Engineer: The target is a bacterial DUF1540 domain-containing protein: MASAMPVISSCEVSSCFYNAGKMCHAPAINVGSEHAACDAFMSDGKGRHSARKDVGLVGACHIEECRFNDDMTCAAASIVVLGHGGHADCGTYQHR

The starting minibinder is: NNYDKKELLLYLPVAKNSFQRSAKTRGKRAALRIVTRLSTIMIHKAFPGISKKEIRKMVRKTLLQQ

Structure prediction before any mutation:
């Protein structure tokens, strides 16, 4: 296969619809439509979760100042998503 | 041409959510441009057999729906 999108190796945001067992199961996410954060976060407030089993991937990233950003994609081996005050932040971000 | 349409449709809610979040900070015009670009890249990496032009059309249609 051609180069794959990096995996989301863990996610702390257990309230997210796509989170099961600290793993993301969205098909893919974007990062940075606002700041260095997961843009796919979703919660219905009722604790429902996706039945998908595939591990979520990083699609595209708008955070050009991240050292792993390569033409709006992520060149990191994987990312982690951390919870901060109701936000789902990319914990792999490093300023270039 | 030969792709799983049901799998493709799972990416469109991700794009819609990205747009709604970005619009709160950047305004709707900038958010539409940014999220369409990011989502086209994302979907094209997942489905390289669909042209970027066609992906962009699908994404823009999704983002402009209420």
């Amino acid at each position: 296969m051609a180069s794959a999108m990096p995996v989301i190796s863990s996610c702390e945001v257990s309230s997210c619809f796509y989170n099961a067992g600290k793993m993301c199961h969205a098909p893919a996410i974007n990062v940075g439509s606002e700041h260095a954060a997961c843009d796919a976060f979703m919660s219905d407030g009722k604790g429902r979760h996706s039945a998908r089993k595939d591990v979520g991937l990083v699609g595209a990233c708008h955070i050009e100042e991240c050292r792993f950003n390569d033409d709006m994609t992520c060149a990191a081996a994987s990312i982690v998503v951390l919870g901060h005050g109701g936000h789902a932040d990319c914990g792999t971000y490093q300023h270039r | 041409n030969n792709y799983d349409k049901k799998e493709l449709l799972l990416y469109l809610p991700v794009a819609k959510n990205s747009f709604q979040r970005s619009a709160k900070t950047r305004g709707k015009r900038a958010a539409l441009r940014i999220v369409t670009r990011l989502s086209t890249i994302m979907i094209h990496k997942a489905f390289p057999g669909i042209s970027k032009k066609e992906i962009r059309k699908m994404v823009r249609k999704t983002l402009l729906q209420q």

Analyst: All structures and binding effects here are computed predictions, with no experimental measurements behind them.

Engineer: The first mutant is Tyr11Phe+Ile41Glu+Met42Leu. In the binder's first helix, Tyr11 rests on target Pro27 and Ala28. In its second, Ile41 touches target Ala60 and Met72, and Met42 touches target Ala28, Asn30 and Gly59. Is binding predicted to be stronger than for the template, our best design so far?

Analyst: No, predicted binding weakens greatly, and no reliable bound arrangement emerges. Putting a charged glutamate on a nonpolar patch is a plausible cause, but the three effects cannot be separated.

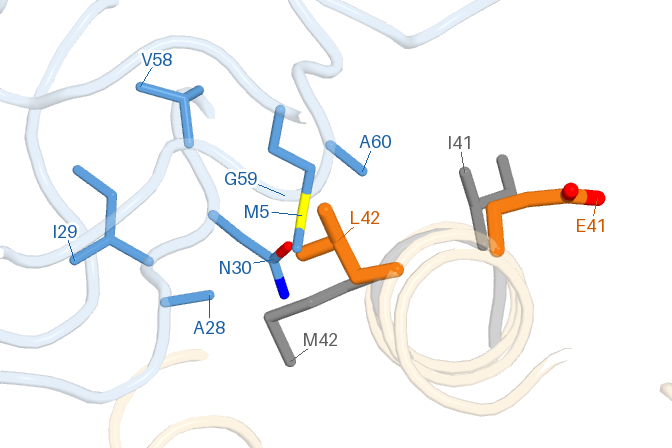
Met42Leu and Ile41Glu are overlaid on the earlier pose near target Ala28, Asn30 and Ala60, with old side chains gray, new ones orange and target residues blue. Throughout, dashed lines are the polar contacts of just the one model drawn; the text follows the consensus of the predictions, so the two can differ.

Engineer: Binder Leu38 lies against target Asn30, Ala60, Cys61 and His62, a helical turn from binder Ile41 on target Ala60 and Met72. Briefly, what does Leu38Ile+Ile41Leu do to binding?

Analyst: It impairs predicted binding. Ile38 keeps only target Asn30, and Leu41 only target Met72. These isomers are similarly greasy, so the position of the branch probably matters to the fit.

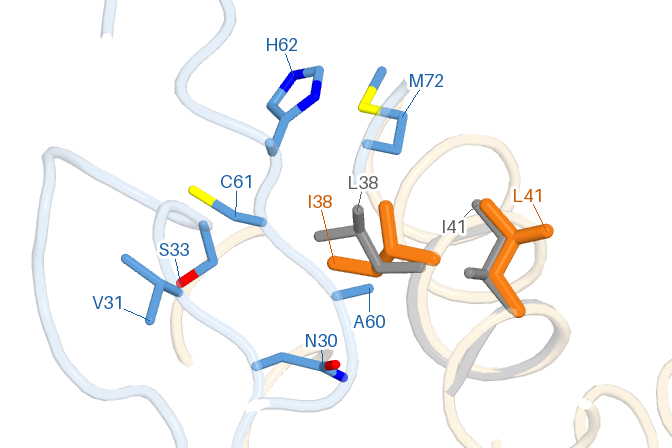
Leu38Ile+Ile41Leu is shown with target Asn30, Ala60, His62 and Met72.

Engineer: Tyr11Ile+Arg21Met replaces the ring on target Pro27 and Ala28, and a first-helix arginine that grazes target Glu34, Cys38, Asp39 and Phe41. How should it rank against the template?

Analyst: Below it in predicted binding. The mutant cannot be placed on the target with confidence. Losing the flat ring may hurt, though either mutation could be responsible.

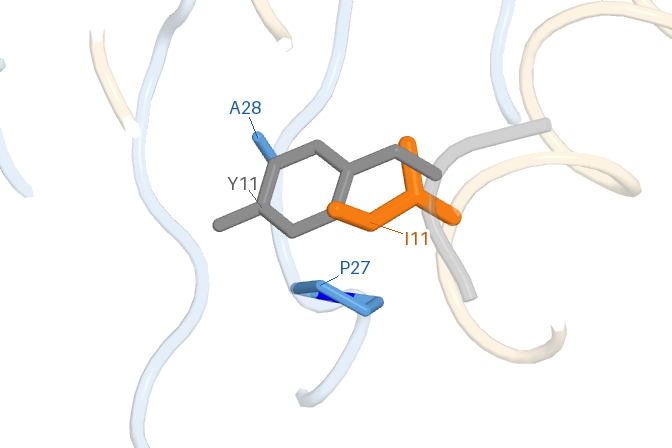
Tyr11Ile is shown beside target Pro27 and Ala28.

Engineer: Binder Ser22, in the first helix, touches target Ser33 and hydrogen-bonds to its backbone. Ser22His+Ile41Asn+Met42Glu changes it along with the pair covering target Ala28, Asn30, Gly59, Ala60 and Met72. Does this mutant hold on more tightly?

Analyst: Seemingly not; its predicted grip loosens sharply, and its placement is uncertain. Making two hydrophobic contact residues polar probably costs packing, and the larger histidine may add to the trouble.

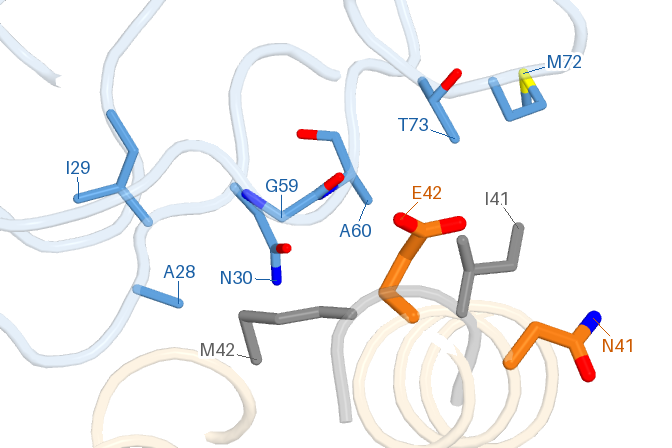
Met42Glu and Ile41Asn are shown with target Ala28, Asn30, Ala60 and Met72.

Engineer: Binder Asn17, in the first helix, hydrogen-bonds to the backbone of target Asp39 and Phe41. Binder Ser39, in the second, bonds to target Asn30. Which direction does binding move with Asn17Met+Ser39Ala?

Analyst: Nowhere; predicted binding stays about flat, and the template stands. Both new side chains only brush those partners. Perhaps the hydrogen bonds hardly repay the cost of shedding water, or the mutations offset each other.

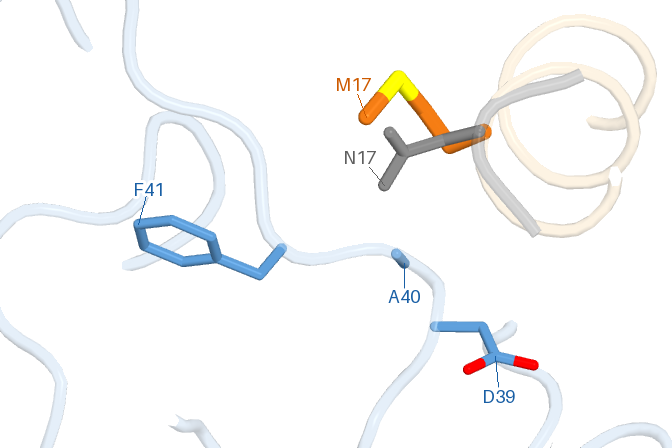
Asn17Met is shown with target Asp39, Ala40 and Phe41.

Engineer: Asn17Thr alone replaces that same partner of the target's Asp39 and Phe41 backbone. Does it bring stronger binding than the template's?

Analyst: Yes, stronger binding is predicted, and this becomes the template. Thr17 sits against target Ala40. Binder Arg21 gains a hydrogen bond to the target's Phe41 backbone, and binder Met42 reaches target Ile29. The compact threonine may let its neighbours settle closer.

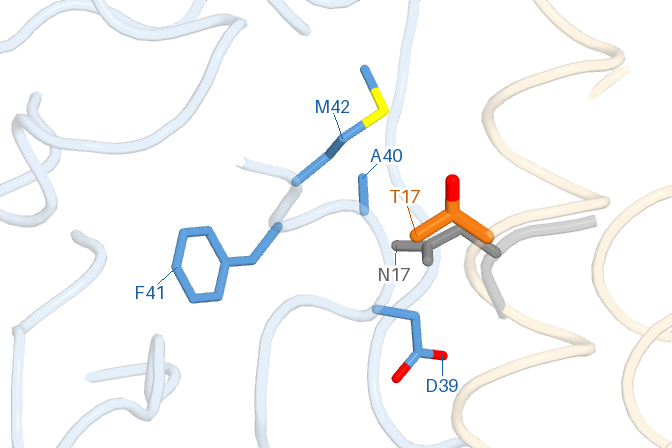
Asn17Thr is shown with target Asp39, Ala40, Phe41 and Met42.

Engineer: Tyr11Val shrinks the binder residue lying on target Pro27 and Ala28. In brief, its effect on binding?

Analyst: It impairs it, by prediction. Val11 retains only target Pro27. Binder Val14 picks up target Ala40, but binder Met42 loses target Ile29. Aromatic rings stack well on proline, and valine probably covers too little surface, which would also fit the earlier isoleucine mutant.

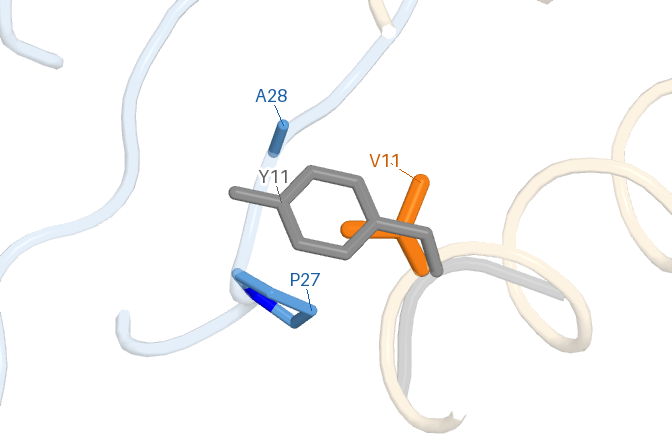
Tyr11Val is shown beside target Pro27 and Ala28.

Engineer: Binder Leu10, in the first helix, touches target Pro27. Where does Leu10Glu rank against the template?

Analyst: About level in predicted binding, so it is not kept. Glu10 forms a salt bridge with target Arg52 while binder Glu7 loses its own, apparently trading one charge pair for another.

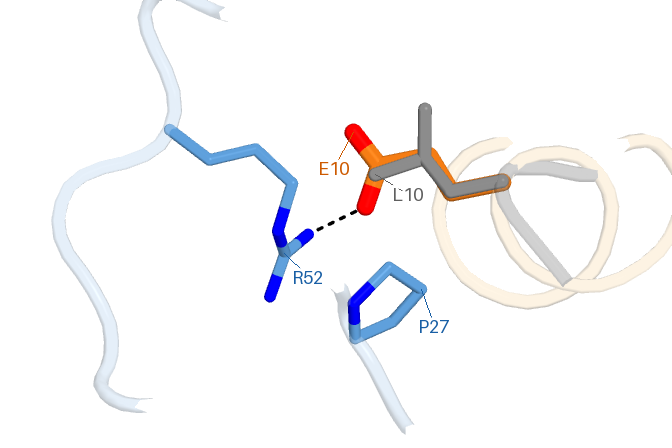
Leu10Glu is shown with target Pro27 and Arg52.

Engineer: Leu10Glu+Pro13Ala+Ala23Lys lies wholly in the first helix. Leu10 touches target Pro27, Pro13 skims target Tyr18, and Ala23 has no lasting contact. Does this mutant grip more tightly?

Analyst: Seemingly yes, in the predictions, and all three mutations enter the template. Contacts do not explain it: Glu10 only grazes target Pro27 and Arg52, and the others have no regular partner. Removing a proline may steady the helix, but that change is not isolated.

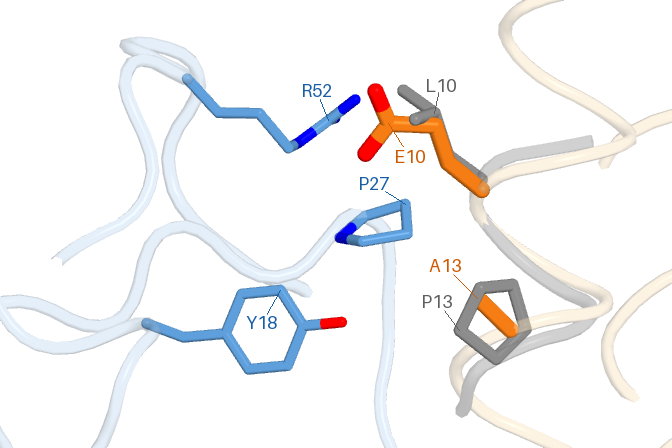
Leu10Glu and Pro13Ala are shown with target Tyr18, Pro27 and Arg52.

Engineer: Binder Ser18, in the first helix, nestles against target Asp39 and hydrogen-bonds to its backbone. Binder Gln20 and third-helix Ile55 make no consistent target contact. Which way does binding move with Ser18Thr+Gln20Leu+Ile55Leu?

Analyst: Steeply downward in the predictions, with no trustworthy pose. Ser18Thr is the natural suspect because it lies at the interface, although the others could affect the fold.

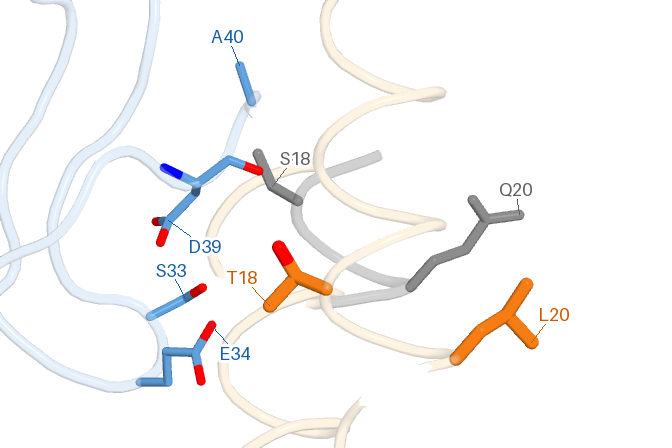
Ser18Thr and Gln20Leu are overlaid on the earlier pose near target Ser33, Glu34, Asp39 and Ala40.

Engineer: Lys5Pro+Ser18Thr+Lys57Arg changes that serine on target Asp39, plus lysines in the first and third helices that lack stable target contacts. Does stronger binding result?

Analyst: No, computed binding weakens greatly. Thr18 touches target Asp39 without the hydrogen bond, and binder Arg21 loses its bond to target Phe41, though binder Glu10 now meets target Arg52. Suspicion of threonine grows, but proline could also disturb the helix.

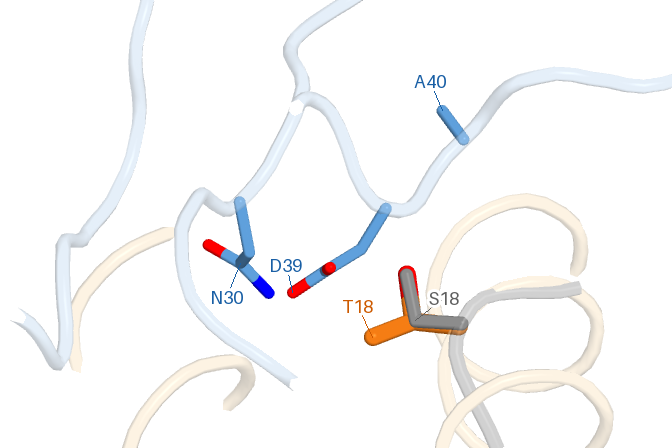
Ser18Thr is shown with target Asn30, Asp39 and Ala40.

Engineer: Binder Ser22 bonds to the target's Ser33 backbone, and binder Met42 covers target Ala28, Ile29, Asn30 and Gly59. Briefly, Ser22Gln+Met42Trp and binding?

Analyst: It severely impairs predicted binding. Gln22 bonds instead to target Asp39 and the Gly32 backbone. Trp42 exchanges target Ile29 for Ala60 and hydrogen-bonds to target Asn30. Meanwhile binder Tyr11, Arg26 and Arg37 lose packing against target Ala28, Ser33 and Met72, respectively. The added bulk may push the surfaces out of register.

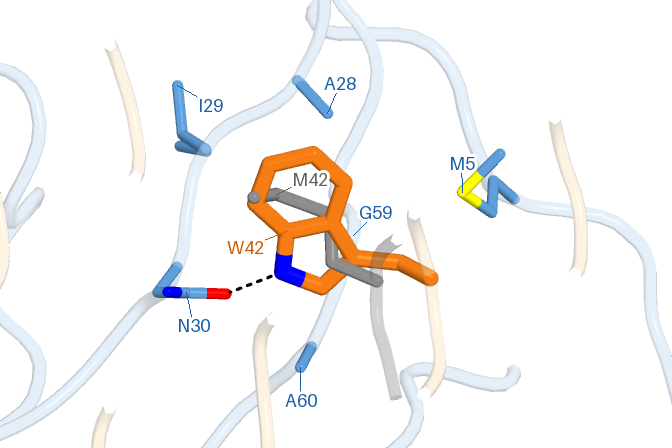
Met42Trp is shown with target Ala28, Ile29, Asn30, Gly59 and Ala60.

Engineer: Ser18Thr alone adds just a methyl group to the residue bonded to the target's Asp39 backbone. How does it rank?

Analyst: Far below the template in predicted binding. Thr18 still touches target Asp39 but loses the bond. Binder Arg21 loses its bond to target Phe41, and binder Met42 comes off target Ile29 and Asn30. The site seems too tight for a branched side chain.

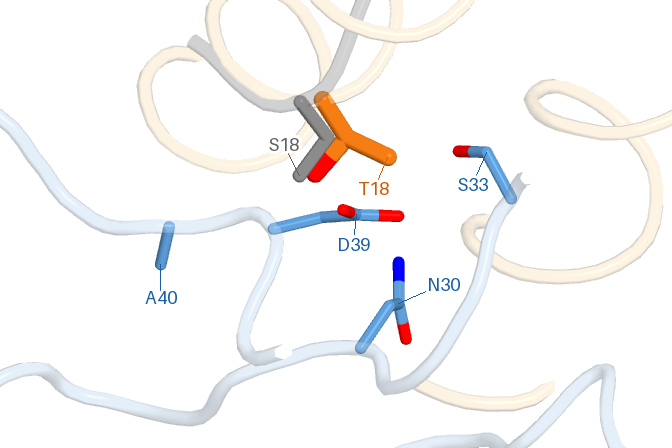
Ser18Thr is shown with target Asn30, Ser33, Asp39 and Ala40.

Engineer: Binder Ala46, in the second helix, scarcely reaches target Met5. Does Ala46Val hold on more tightly?

Analyst: Seemingly not; the modelled grip loosens greatly. Val46 does press against target Met5, and binder Lys45 trades packing on target Thr73 for hydrogen bonds to it and the target's Gly59 backbone. But binder Met42 loses target Ile29 and Asn30, suggesting that valine wedges the helix away.

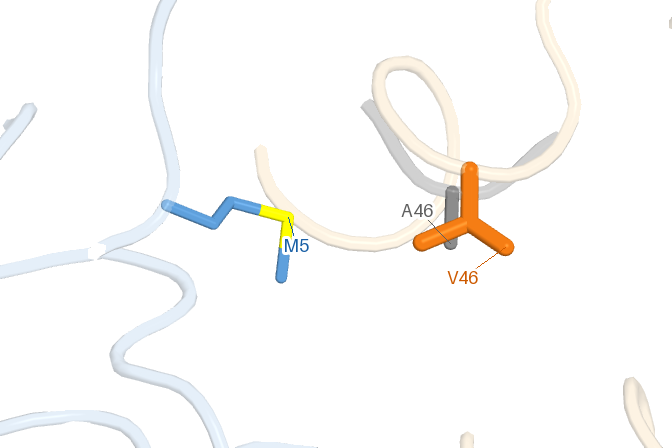
Ala46Val is shown beside target Met5.

Engineer: Binder Arg26, in the first helix, touches target Ser33 and bonds to its backbone. Binder Lys45, in the second, lies on target Met5 and Thr73. Which direction does binding take with Arg26Met+Lys45Arg?

Analyst: Upward in the predictions, and both join the template. Met26 rests on target Ser33 and Glu34, while Arg45 keeps the lysine's contacts and bonds to the target's Gly59 backbone. Binder Val14 gains target Tyr18, and binder Ser22 and Thr25 gain hydrogen bonds to target Ser33 and Glu34, respectively. Binder Arg21 loses packing on target Asp39, as does binder Leu38 on target Cys61. Methionine's flexible packing and arginine's reach could each help.

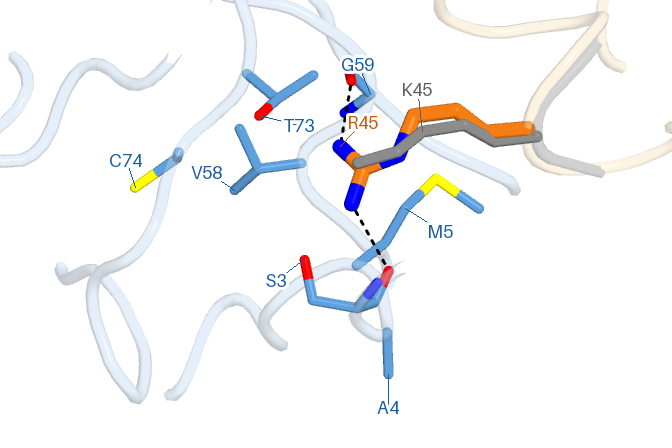
Lys45Arg is shown with target Met5, Gly59 and Thr73.

Engineer: Ser18Thr+Met26Arg changes the serine bonded to target Asp39 and the methionine on target Ser33 and Glu34. Does it bind more strongly than the new template?

Analyst: No, predicted binding is much weaker. Thr18 touches target Asp39 without bonding, and Arg26 regains the target's Ser33 backbone. Binder Arg21 and Leu38 gain packing, but binder Val14 loses target Tyr18, binder Thr17 loses target Met42, and binder Ser22 loses its new bond to target Ser33. Threonine probably explains at least part of the drop.

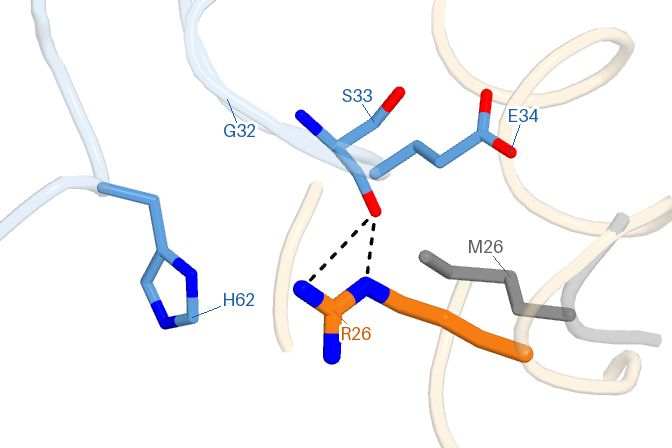
Met26Arg is shown with target Gly32, Ser33, Glu34 and His62.

Engineer: And Ser18Thr alone on this template, at the same contact with target Asp39: what does it do to binding?

Analyst: It impairs predicted binding. Thr18 keeps both packing and backbone bond here, while binder Val14 loses target Tyr18. A broken bond therefore cannot be the whole explanation, and crowding by the methyl fits better. The drop is milder than with Met26Arg included, which suggests that Met26 helps.

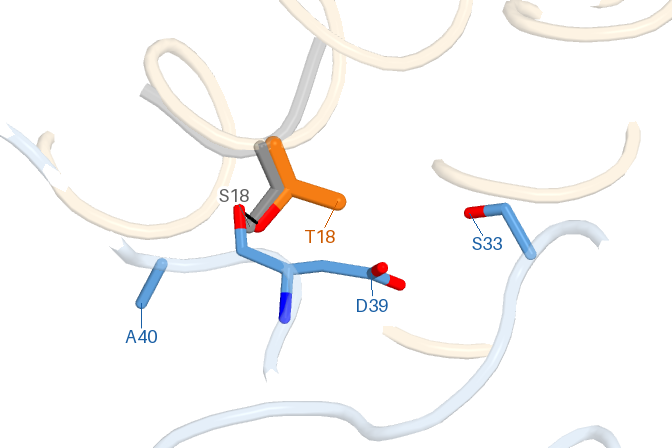
Ser18Thr is shown with target Ser33, Asp39 and Ala40.

Engineer: Which design is best overall?

Analyst: The one carrying Leu10Glu+Pro13Ala+Asn17Thr+Ala23Lys+Arg26Met+Lys45Arg, with a confidently modelled interface and far better predicted binding than the start: NNYDKKELLEYLAVAKTSFQRSKKTMGKRAALRIVTRLSTIMIHRAFPGISKKEIRKMVRKTLLQQ

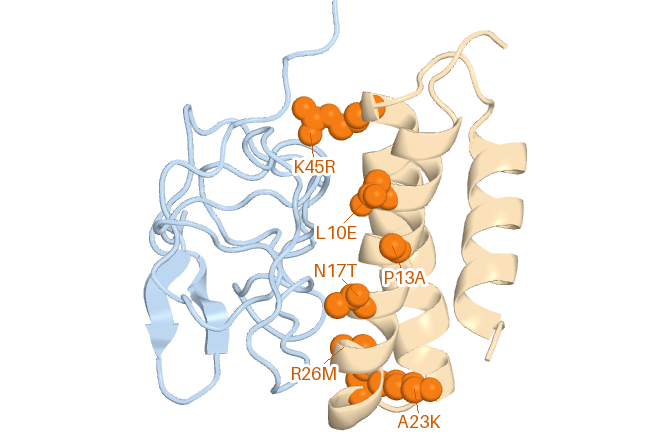
The whole final complex shows the target in pale blue and the binder in pale orange, with mutated side chains as orange spheres.

Engineer: What does this target want from a binder?

Analyst: The predictions favor two helices fitted closely against its loops. On the binder's first helix, they favor a broad ring at Tyr11 over target Pro27 and Ala28, compact Thr17 on target Ala40, and especially small, unbranched Ser18 against target Asp39. Binder Arg21, Ser22 and Thr25 supply hydrogen bonds, and Met26 seems to suit target Ser33 and Glu34. One acidic partner appears enough for target Arg52.

On the second helix, they favor hydrophobic Leu38, Ile41 and Met42 across the target patch around Asn30, Ala60 and Met72, with small Ala46 beside target Met5. Binder Arg45, reaching the target's Gly59 backbone, and the removal of binder Pro13 are favored only as parts of combined changes.

The predictions argue against branching at binder position 18, extra bulk at 46 and a small aliphatic residue at 11. Less certainly, since those mutations come in groups, they disfavor polar residues at 41 and 42, altered branching at 38 and 41, and larger residues at 22 and 42. An added contact seems worth little when it displaces the packing around it.